Q: How does a binder cover a site where hydrophobic helix surfaces lie between a proline-rich loop and a cluster of acidic side chains? The target is a DUF1844 domain-containing protein from a Deltaproteobacteria bacterium, and the binder is an 82-residue minibinder.

Target sequence: MPEAEASPASNDTQAQPQETQAFKAFSQGREAAPEITFSTFVVGLSTQALVHLGELPDPHTNQPAADLSAAQQLIDIIAMLEQKTRGNLDRDEQTMLEAILFELRMKYVERARH

Starting binder: MEELTKSELLEMIIEAFMTFLRIILKALKAKKDDDDDDDDDDEEIVEALKVEFASYAKQVLPDVDEDELKEIFEEEYEELRA

The predicted pose of the binder on its target:
């Protein structure tokens, strides 16, 4: 019975008293860092792809600059996520992922034509 | 020319995120004619985009207030829904 009954077992399943309180204290000190979900992860990757497509300014230089090789790599990562998660996303997640991938590919093609 | 004024940088960021949002919302609405569900279905995704917009725009324009950035996003989002 090593980890018998994980959650509901004898102990408090949620481990909430320790980790959640510490996280809550830190969160209040730094404006509610966004919760990581599949949606926020994909949006973050697509934002980086937009930077490399020159659609967003690079926060390091505050200027747009295309790096099509990096953009292609990020688009390929997002496409791999779509394949690996097929059948495991809810409808909204799947729809968002497909829409983002479509838009990034269209922008890549337009940028590559120049 | 690297004029890239703060106003121009903000416009770039707004346009890029609203283009993304428009494409995503259109795809989400193409599911059904359940008009009521459209708003509930996309709240998590819209929130993710708003948070990313504000976070990214703050990196580029650190002087702009984060609450103001979120209000700008919400006004643009309301126009897309209209």
């Amino acid at each position: 019975m090593p980890e018998a009954e994980a959650s509901p077992a004898s102990n408090d399943t949620q481990a909430q008293p320790q980790e959640t309180q510490a996280f809550k204290a830190f969160s209040q000190g730094r404006e509610a860092a966004p919760e990581i979900t599949f949606s926020t992860f994909v949006v973050g990757l697509s934002t980086q792809a937009l930077v490399h497509l020159g659609e967003l300014p690079d926060p390091h230089t505050n200027q747009p600059a295309a790096d099509l090789s990096a953009a292609q790599q990020l688009i390929d990562i997002i496409a791999m996520l779509e394949q690996k998660t097929r059948g495991n996303l809810d409808r909204d997640e799947q729809t968002m992922l497909e829409a983002i991938l479509f838009e990034l590919r269209m922008k890549y093609v337009e940028r590559a034509r120049h | 020319m690297e004029e890239l004024t703060k106003s121009e940088l903000l416009e770039m960021i707004i346009e890029a995120f609203m283009t993304f949002l428009r494409i995503i919302l259109k795809a989400l609405k193409a599911k059904k004619d359940d008009d009521d569900d459209d708003d509930d279905d996309d709240e998590e995704i819209v929130e993710a985009l708003k948070v990313e917009f504000a976070s990214y725009a703050k990196q580029v324009l650190p002087d702009v207030d984060e609450d103001e950035l979120k209000e700008i996003f919400e006004e643009e989002y309301e126009e897309l829904r209209a």

A: In general, it has to bury nonpolar surface without stranding charges or backbone groups away from water. This binder lays two helices across the site, each reaching both the loop and the acidic region. Every structure and binding effect described here is computed, and none is an experimental measurement.

Q: Call the best design so far the parent. Would L49Y, in the binder's second helix, help or hurt the interaction?

A: Help, according to the prediction, so this candidate becomes the parent. Leucine and tyrosine both rest against target V43, and the larger aromatic ring may cover that nonpolar surface better. Elsewhere, binder F20 trades target S46 for K107, while binder K31 loses its salt bridge to target D92.

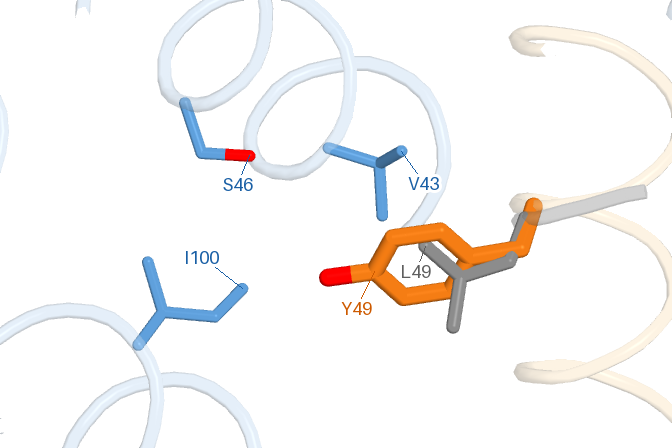
L49Y beside target V43, S46 and I100, with the old side chain gray, the new one orange and target residues blue. The close-ups each come from a single predicted structure, whose polar contacts are dashed; the text follows the consensus of the predictions, so the two can differ.

Q: How do D42H, A48Y and E52W together alter recognition of the target?

A: Predicted recognition worsens greatly, and the parent stays. All lie in the second helix. Position 42 loses a marginal contact with target D92. Y48 keeps target T40 but exchanges S39 for P34, and W52 retains the glutamate's contacts with target V43, G44 and T47. Two bulky rings may crowd this face, though no single mutation can be blamed.

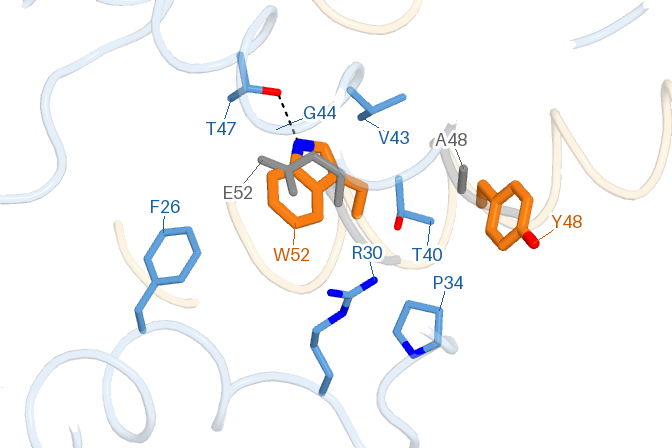
E52W and A48Y among target residues including P34, T40, V43 and T47.

Q: Is I24V, in the first helix, likely to hurt the interaction?

A: No, the modelled interaction stays about the same, and the mutation is not kept. Valine reaches target M96 and I100 just as isoleucine does, so this hydrophobic patch seems to tolerate one carbon fewer.

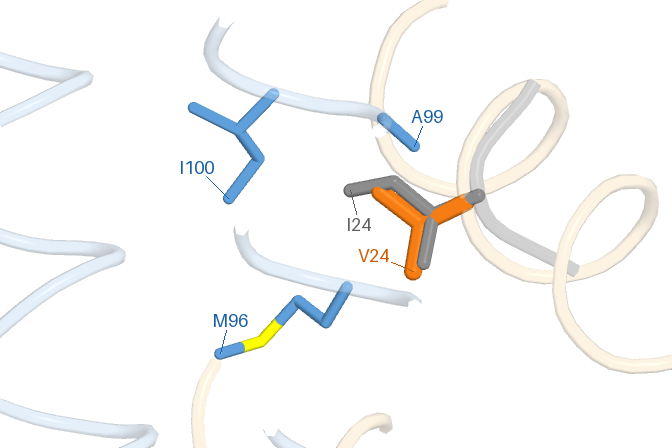
I24V beside target M96, A99 and I100.

Q: Does K31N make this a weaker binder?

A: Not weaker, just about equivalent in the prediction, so the parent keeps lysine. Near the end of the first helix, K31 forms a salt bridge with target E98. Asparagine gives that up and instead hydrogen-bonds to target T95 and makes a backbone hydrogen bond with R91. Binder D33 also gains a salt bridge to target R91. The gains and the loss may cancel.

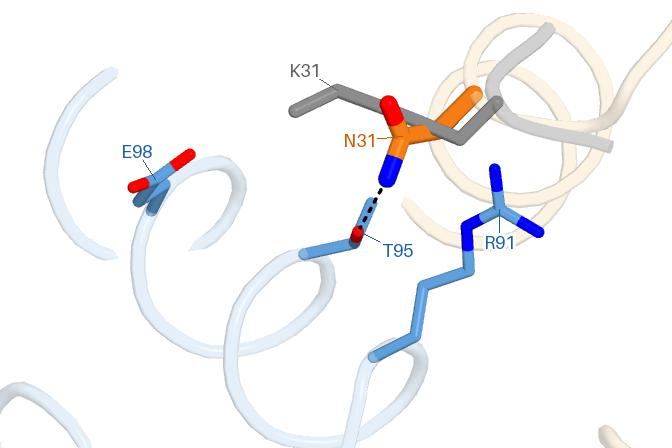
K31N with target R91, T95 and E98.

Q: Does the candidate with L9E, D33L and I45L hold the target more tightly?

A: Seemingly not; its predicted grip loosens sharply, and it is dropped. In the first helix, E9 keeps target N62 but loses the leucine's contact with P57. Loop position 33 has no lasting contact either way. In the second helix, L45 keeps target M96 but loses D92. Poorer packing at 9 or 45 is plausible, but this candidate cannot separate them.

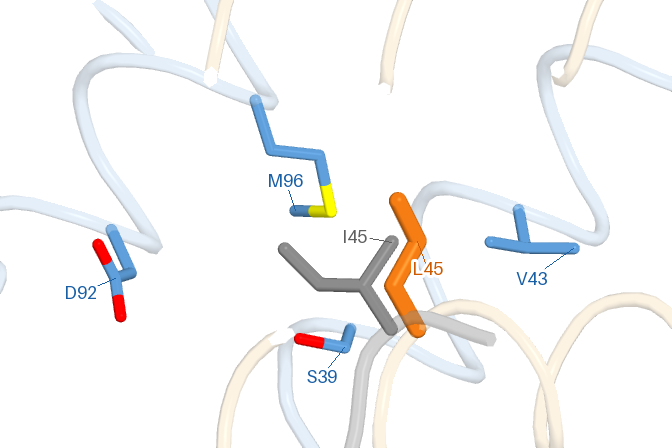
I45L near target S39, V43, D92 and M96.

Q: Would L4Q, V51F and Y56L help or hurt?

A: Hurt, and badly: the prediction finds no reliable binding arrangement, so the parent stays. In the parent, L4 touches target P64, and binder V51 touches target P34. Binder Y56 lies against target T47, V51, L56 and P59 and hydrogen-bonds to the P57 backbone. Leucine has neither its ring nor its hydroxyl, which makes Y56L a suspect, although the other mutations may contribute.

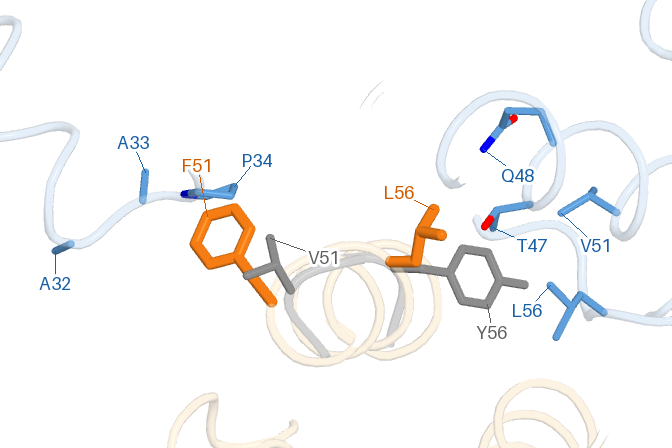
Y56L and V51F laid onto the parent's pose, near target P34, T47, V51 and L56.

Q: How does Y49F alter recognition?

A: Computed recognition is essentially unchanged, and tyrosine stays. Phenylalanine still sits against target V43, although binder E52 loses its hydrogen bond and packing with target T47. Since both aromatics fare alike and leucine fares worse, the ring probably matters more than the hydroxyl.

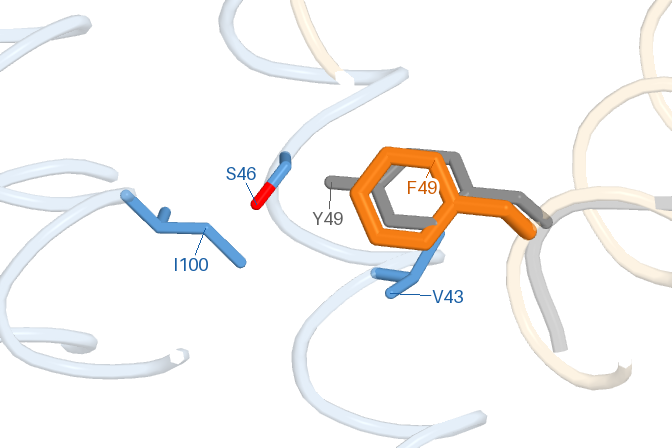
Y49F beside target V43, S46 and I100.

Q: Is I23L likely to hurt the interaction?

A: Yes, it is predicted to hurt, and it is not kept. Either side chain reaches from the first helix to target E103, and binder K31 even gains a contact with target T95. The contacts do not explain the loss.

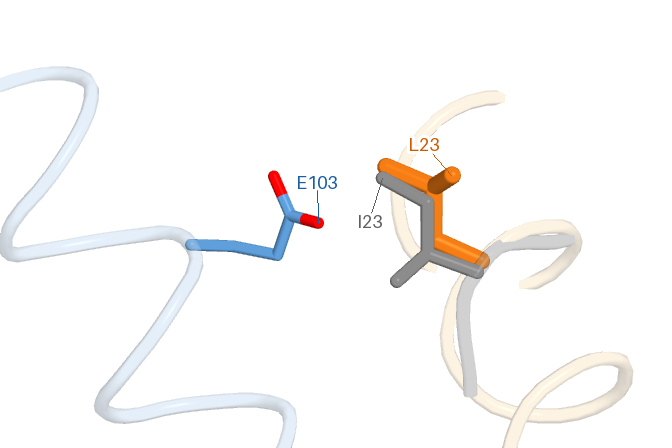
I23L next to target E103.

Q: Do L9Q, L28V and Y49F make a weaker binder?

A: Not weaker; predicted binding is about equal, and the parent stays. Q9 keeps the leucine's contacts with target P57 and N62 and adds a hydrogen bond to the N62 backbone. V28 still meets target D92 and T95, and F49 still meets target V43. Binder L4 gains a backbone hydrogen bond with target Q63, but binder F20 and I45 lose target K107 and D92 respectively, perhaps offsetting the new bonds.

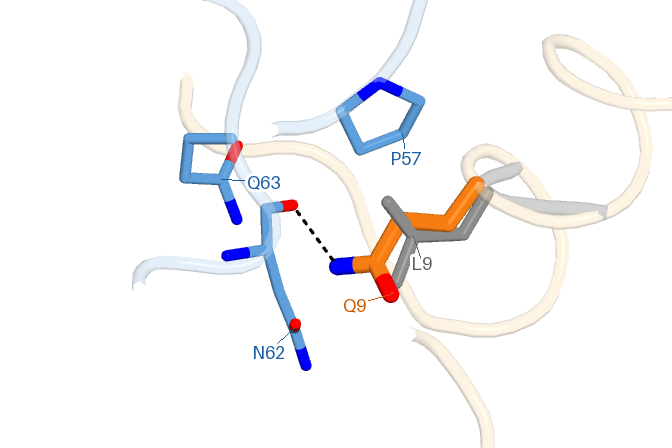
L9Q with target P57, N62 and Q63.

Q: Does the V60Y candidate hold on more tightly?

A: Seemingly not; its modelled grip is far looser, so valine stays. From the second helix, V60 rests on target P57 and P59. Tyrosine additionally touches target D58 and N62 and hydrogen-bonds to the P57 and D58 backbone. However, binder M12 loses target L56, and binder I45 loses target D92. The large ring may win local contacts at the expense of the overall fit.

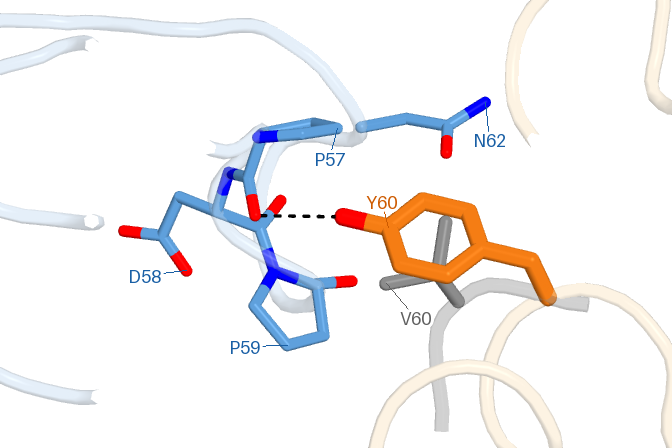
V60Y with target P57, D58, P59 and N62.

Q: Would I45L on its own help or hurt?

A: Hurt, by a large predicted margin, and isoleucine stays. Leucine again keeps target M96 and loses D92. It fares poorly even though binder E44 is no longer close to the like charges of target D90 and E93. The two side chains are isomers, so the branching pattern probably matters. This mutation could by itself account for the earlier decline alongside L9E and D33L.

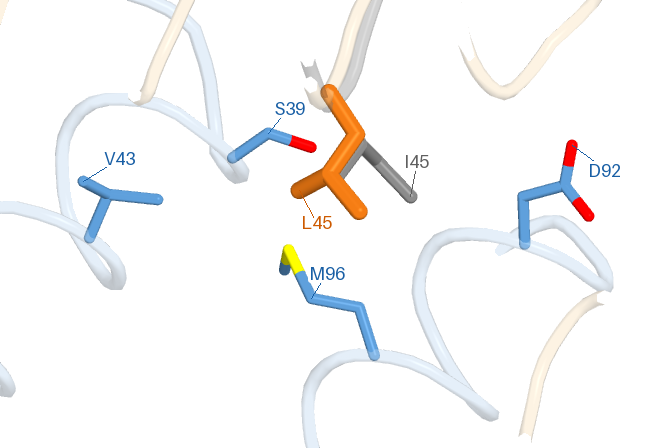
I45L with target S39, V43, D92 and M96.

Q: How do L9Q, L28V and K31R alter recognition?

A: Predicted recognition improves, and this candidate becomes the parent. R31 keeps the lysine's salt bridge to target E98, adds packing and a hydrogen bond with T95, and makes a backbone hydrogen bond with R91. V28 retains target T95 but leaves D92. Q9 again bonds to the target N62 backbone, while binder E3 and L4 engage target Q63.

Arginine's long, hydrogen-bond-rich side chain appears to combine what lysine and asparagine each offer. That makes it the likeliest contributor, since L9Q and L28V are neutral alongside Y49F, but no candidate tests K31R alone.

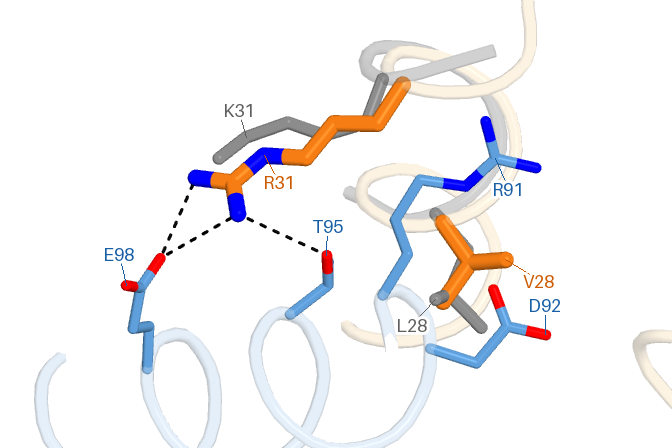
K31R and L28V with target R91, D92, T95 and E98.

Q: Is A16I likely to hurt the interaction?

A: Yes, it is expected to hurt severely, and alanine stays. Both residues touch target L56 from the first helix, but with isoleucine the binder shifts, and its E3 and L4 lose their hold on target Q63 and P64. There seems to be room for only a small side chain.

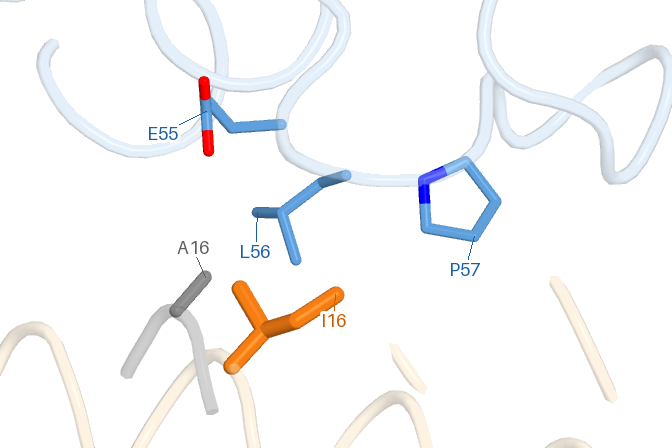
A16I beside target E55, L56 and P57.

Q: Do L4I, I45V and A48E make a weaker binder?

A: Yes, a far weaker one in the prediction, with no dependable placement on the target, so none is kept. In the parent, L4 engages target Q63 and P64, I45 meets target M96, and A48 sits against target S39 and T40. Valine may underfill its place, and glutamate may force bulk and charge into a close contact, but their separate effects are unknown.

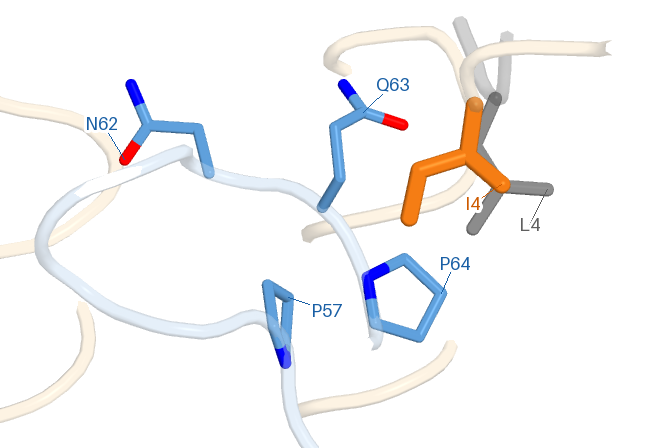
L4I near target P57, N62, Q63 and P64.

Q: Does the candidate with A16I, A48S and Y56V hold on more tightly?

A: Seemingly not; its computed grip is much looser, no convincing complex emerges, and the parent stays. A16I, facing target L56, is already damaging alone. Serine adds polarity where A48 meets target S39 and T40, and valine cannot supply the tyrosine's hydrogen bond to the target P57 backbone. Whether those two add to the harm is unclear.

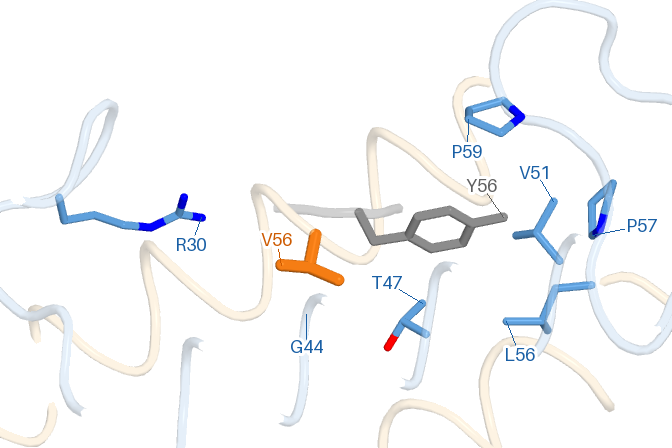
Y56V near target residues including T47, V51, L56, P57 and P59.

Q: Would E3D, L4F and R31F help or hurt?

A: Hurt, heavily, in the prediction, and the candidate is set aside. In the binder's opening loop, D3 and F4 no longer hold target Q63 and P64, and nearby binder Q9 loses target N62. F31 still touches target T95 but gives up the arginine's hydrogen bonds and its salt bridge to target E98. Both ends of the interface lose contacts, so either could be responsible.

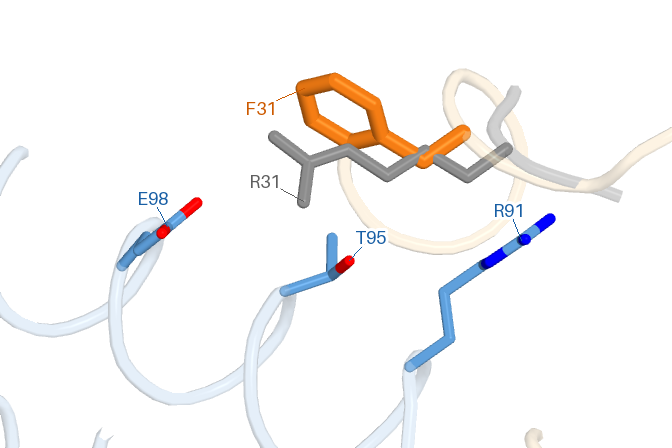
R31F with target R91, T95 and E98.

Q: How do A16Q, F17L and F20V alter recognition?

A: Modelled recognition worsens drastically, leaving no trustworthy bound structure, and the parent stays. In its first helix, A16 touches target L56, F17 covers target T47 and L56, and F20 spans target L50, I100, E103, L104 and K107. Shrinking both aromatics while enlarging the alanine probably disrupts the central packing, though the mutations cannot be judged separately.

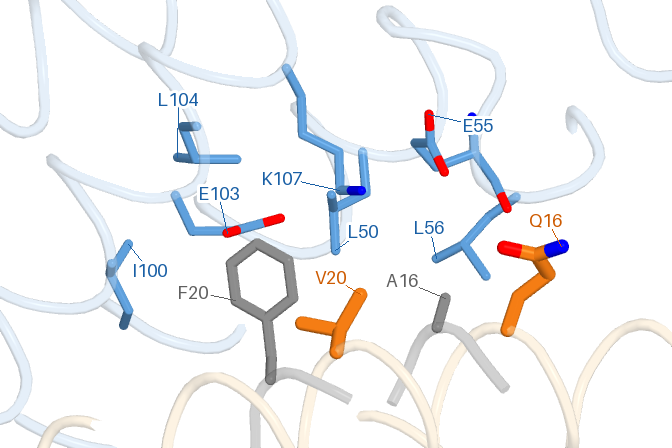
F20V and A16Q among target residues including L50, L56, I100, E103 and L104.

Q: Which design comes out best overall?

A: The one carrying L9Q, L28V, K31R and L49Y. It is predicted to bind far better than the starting design, and its interface is modelled with confidence.

Its sequence: MEELTKSEQLEMIIEAFMTFLRIILKAVKARKDDDDDDDDDDEEIVEAYKVEFASYAKQVLPDVDEDELKEIFEEEYEELRA

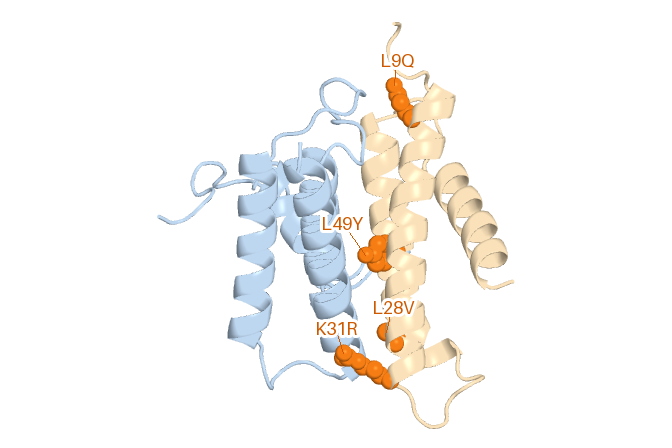
The whole final complex, with the target pale blue, the binder pale orange and the side chains changed by L9Q, L28V, K31R and L49Y as orange spheres.

Q: What does this target want from a binder?

A: The predictions favor a closely fitted hydrophobic centre with polar contacts at its ends. In the centre, they favor an aromatic ring at binder position 49 against target V43, a small residue at 16 against target L56, and a compact one at 60 against the target's loop prolines. Isoleucine is preferred to leucine at binder position 23 and especially 45, whereas 24 also accepts valine. Binder F17, F20 and Y56 provide broad aromatic packing and look worth keeping, as do L4 and the small A48, though the evidence for these comes only from combined mutations.

At the ends, the predictions favor a combination of binder R31, reaching target R91, T95 and E98, with V28 beside it and binder Q9 bonding to the target N62 backbone. They argue against bulk at binder positions 16 and 60, and more tentatively against enlarging 48, shrinking the central aromatics or making 31 nonpolar. On this surface, extra contacts do not guarantee better predicted binding, and even swapping one isomer for another can be costly.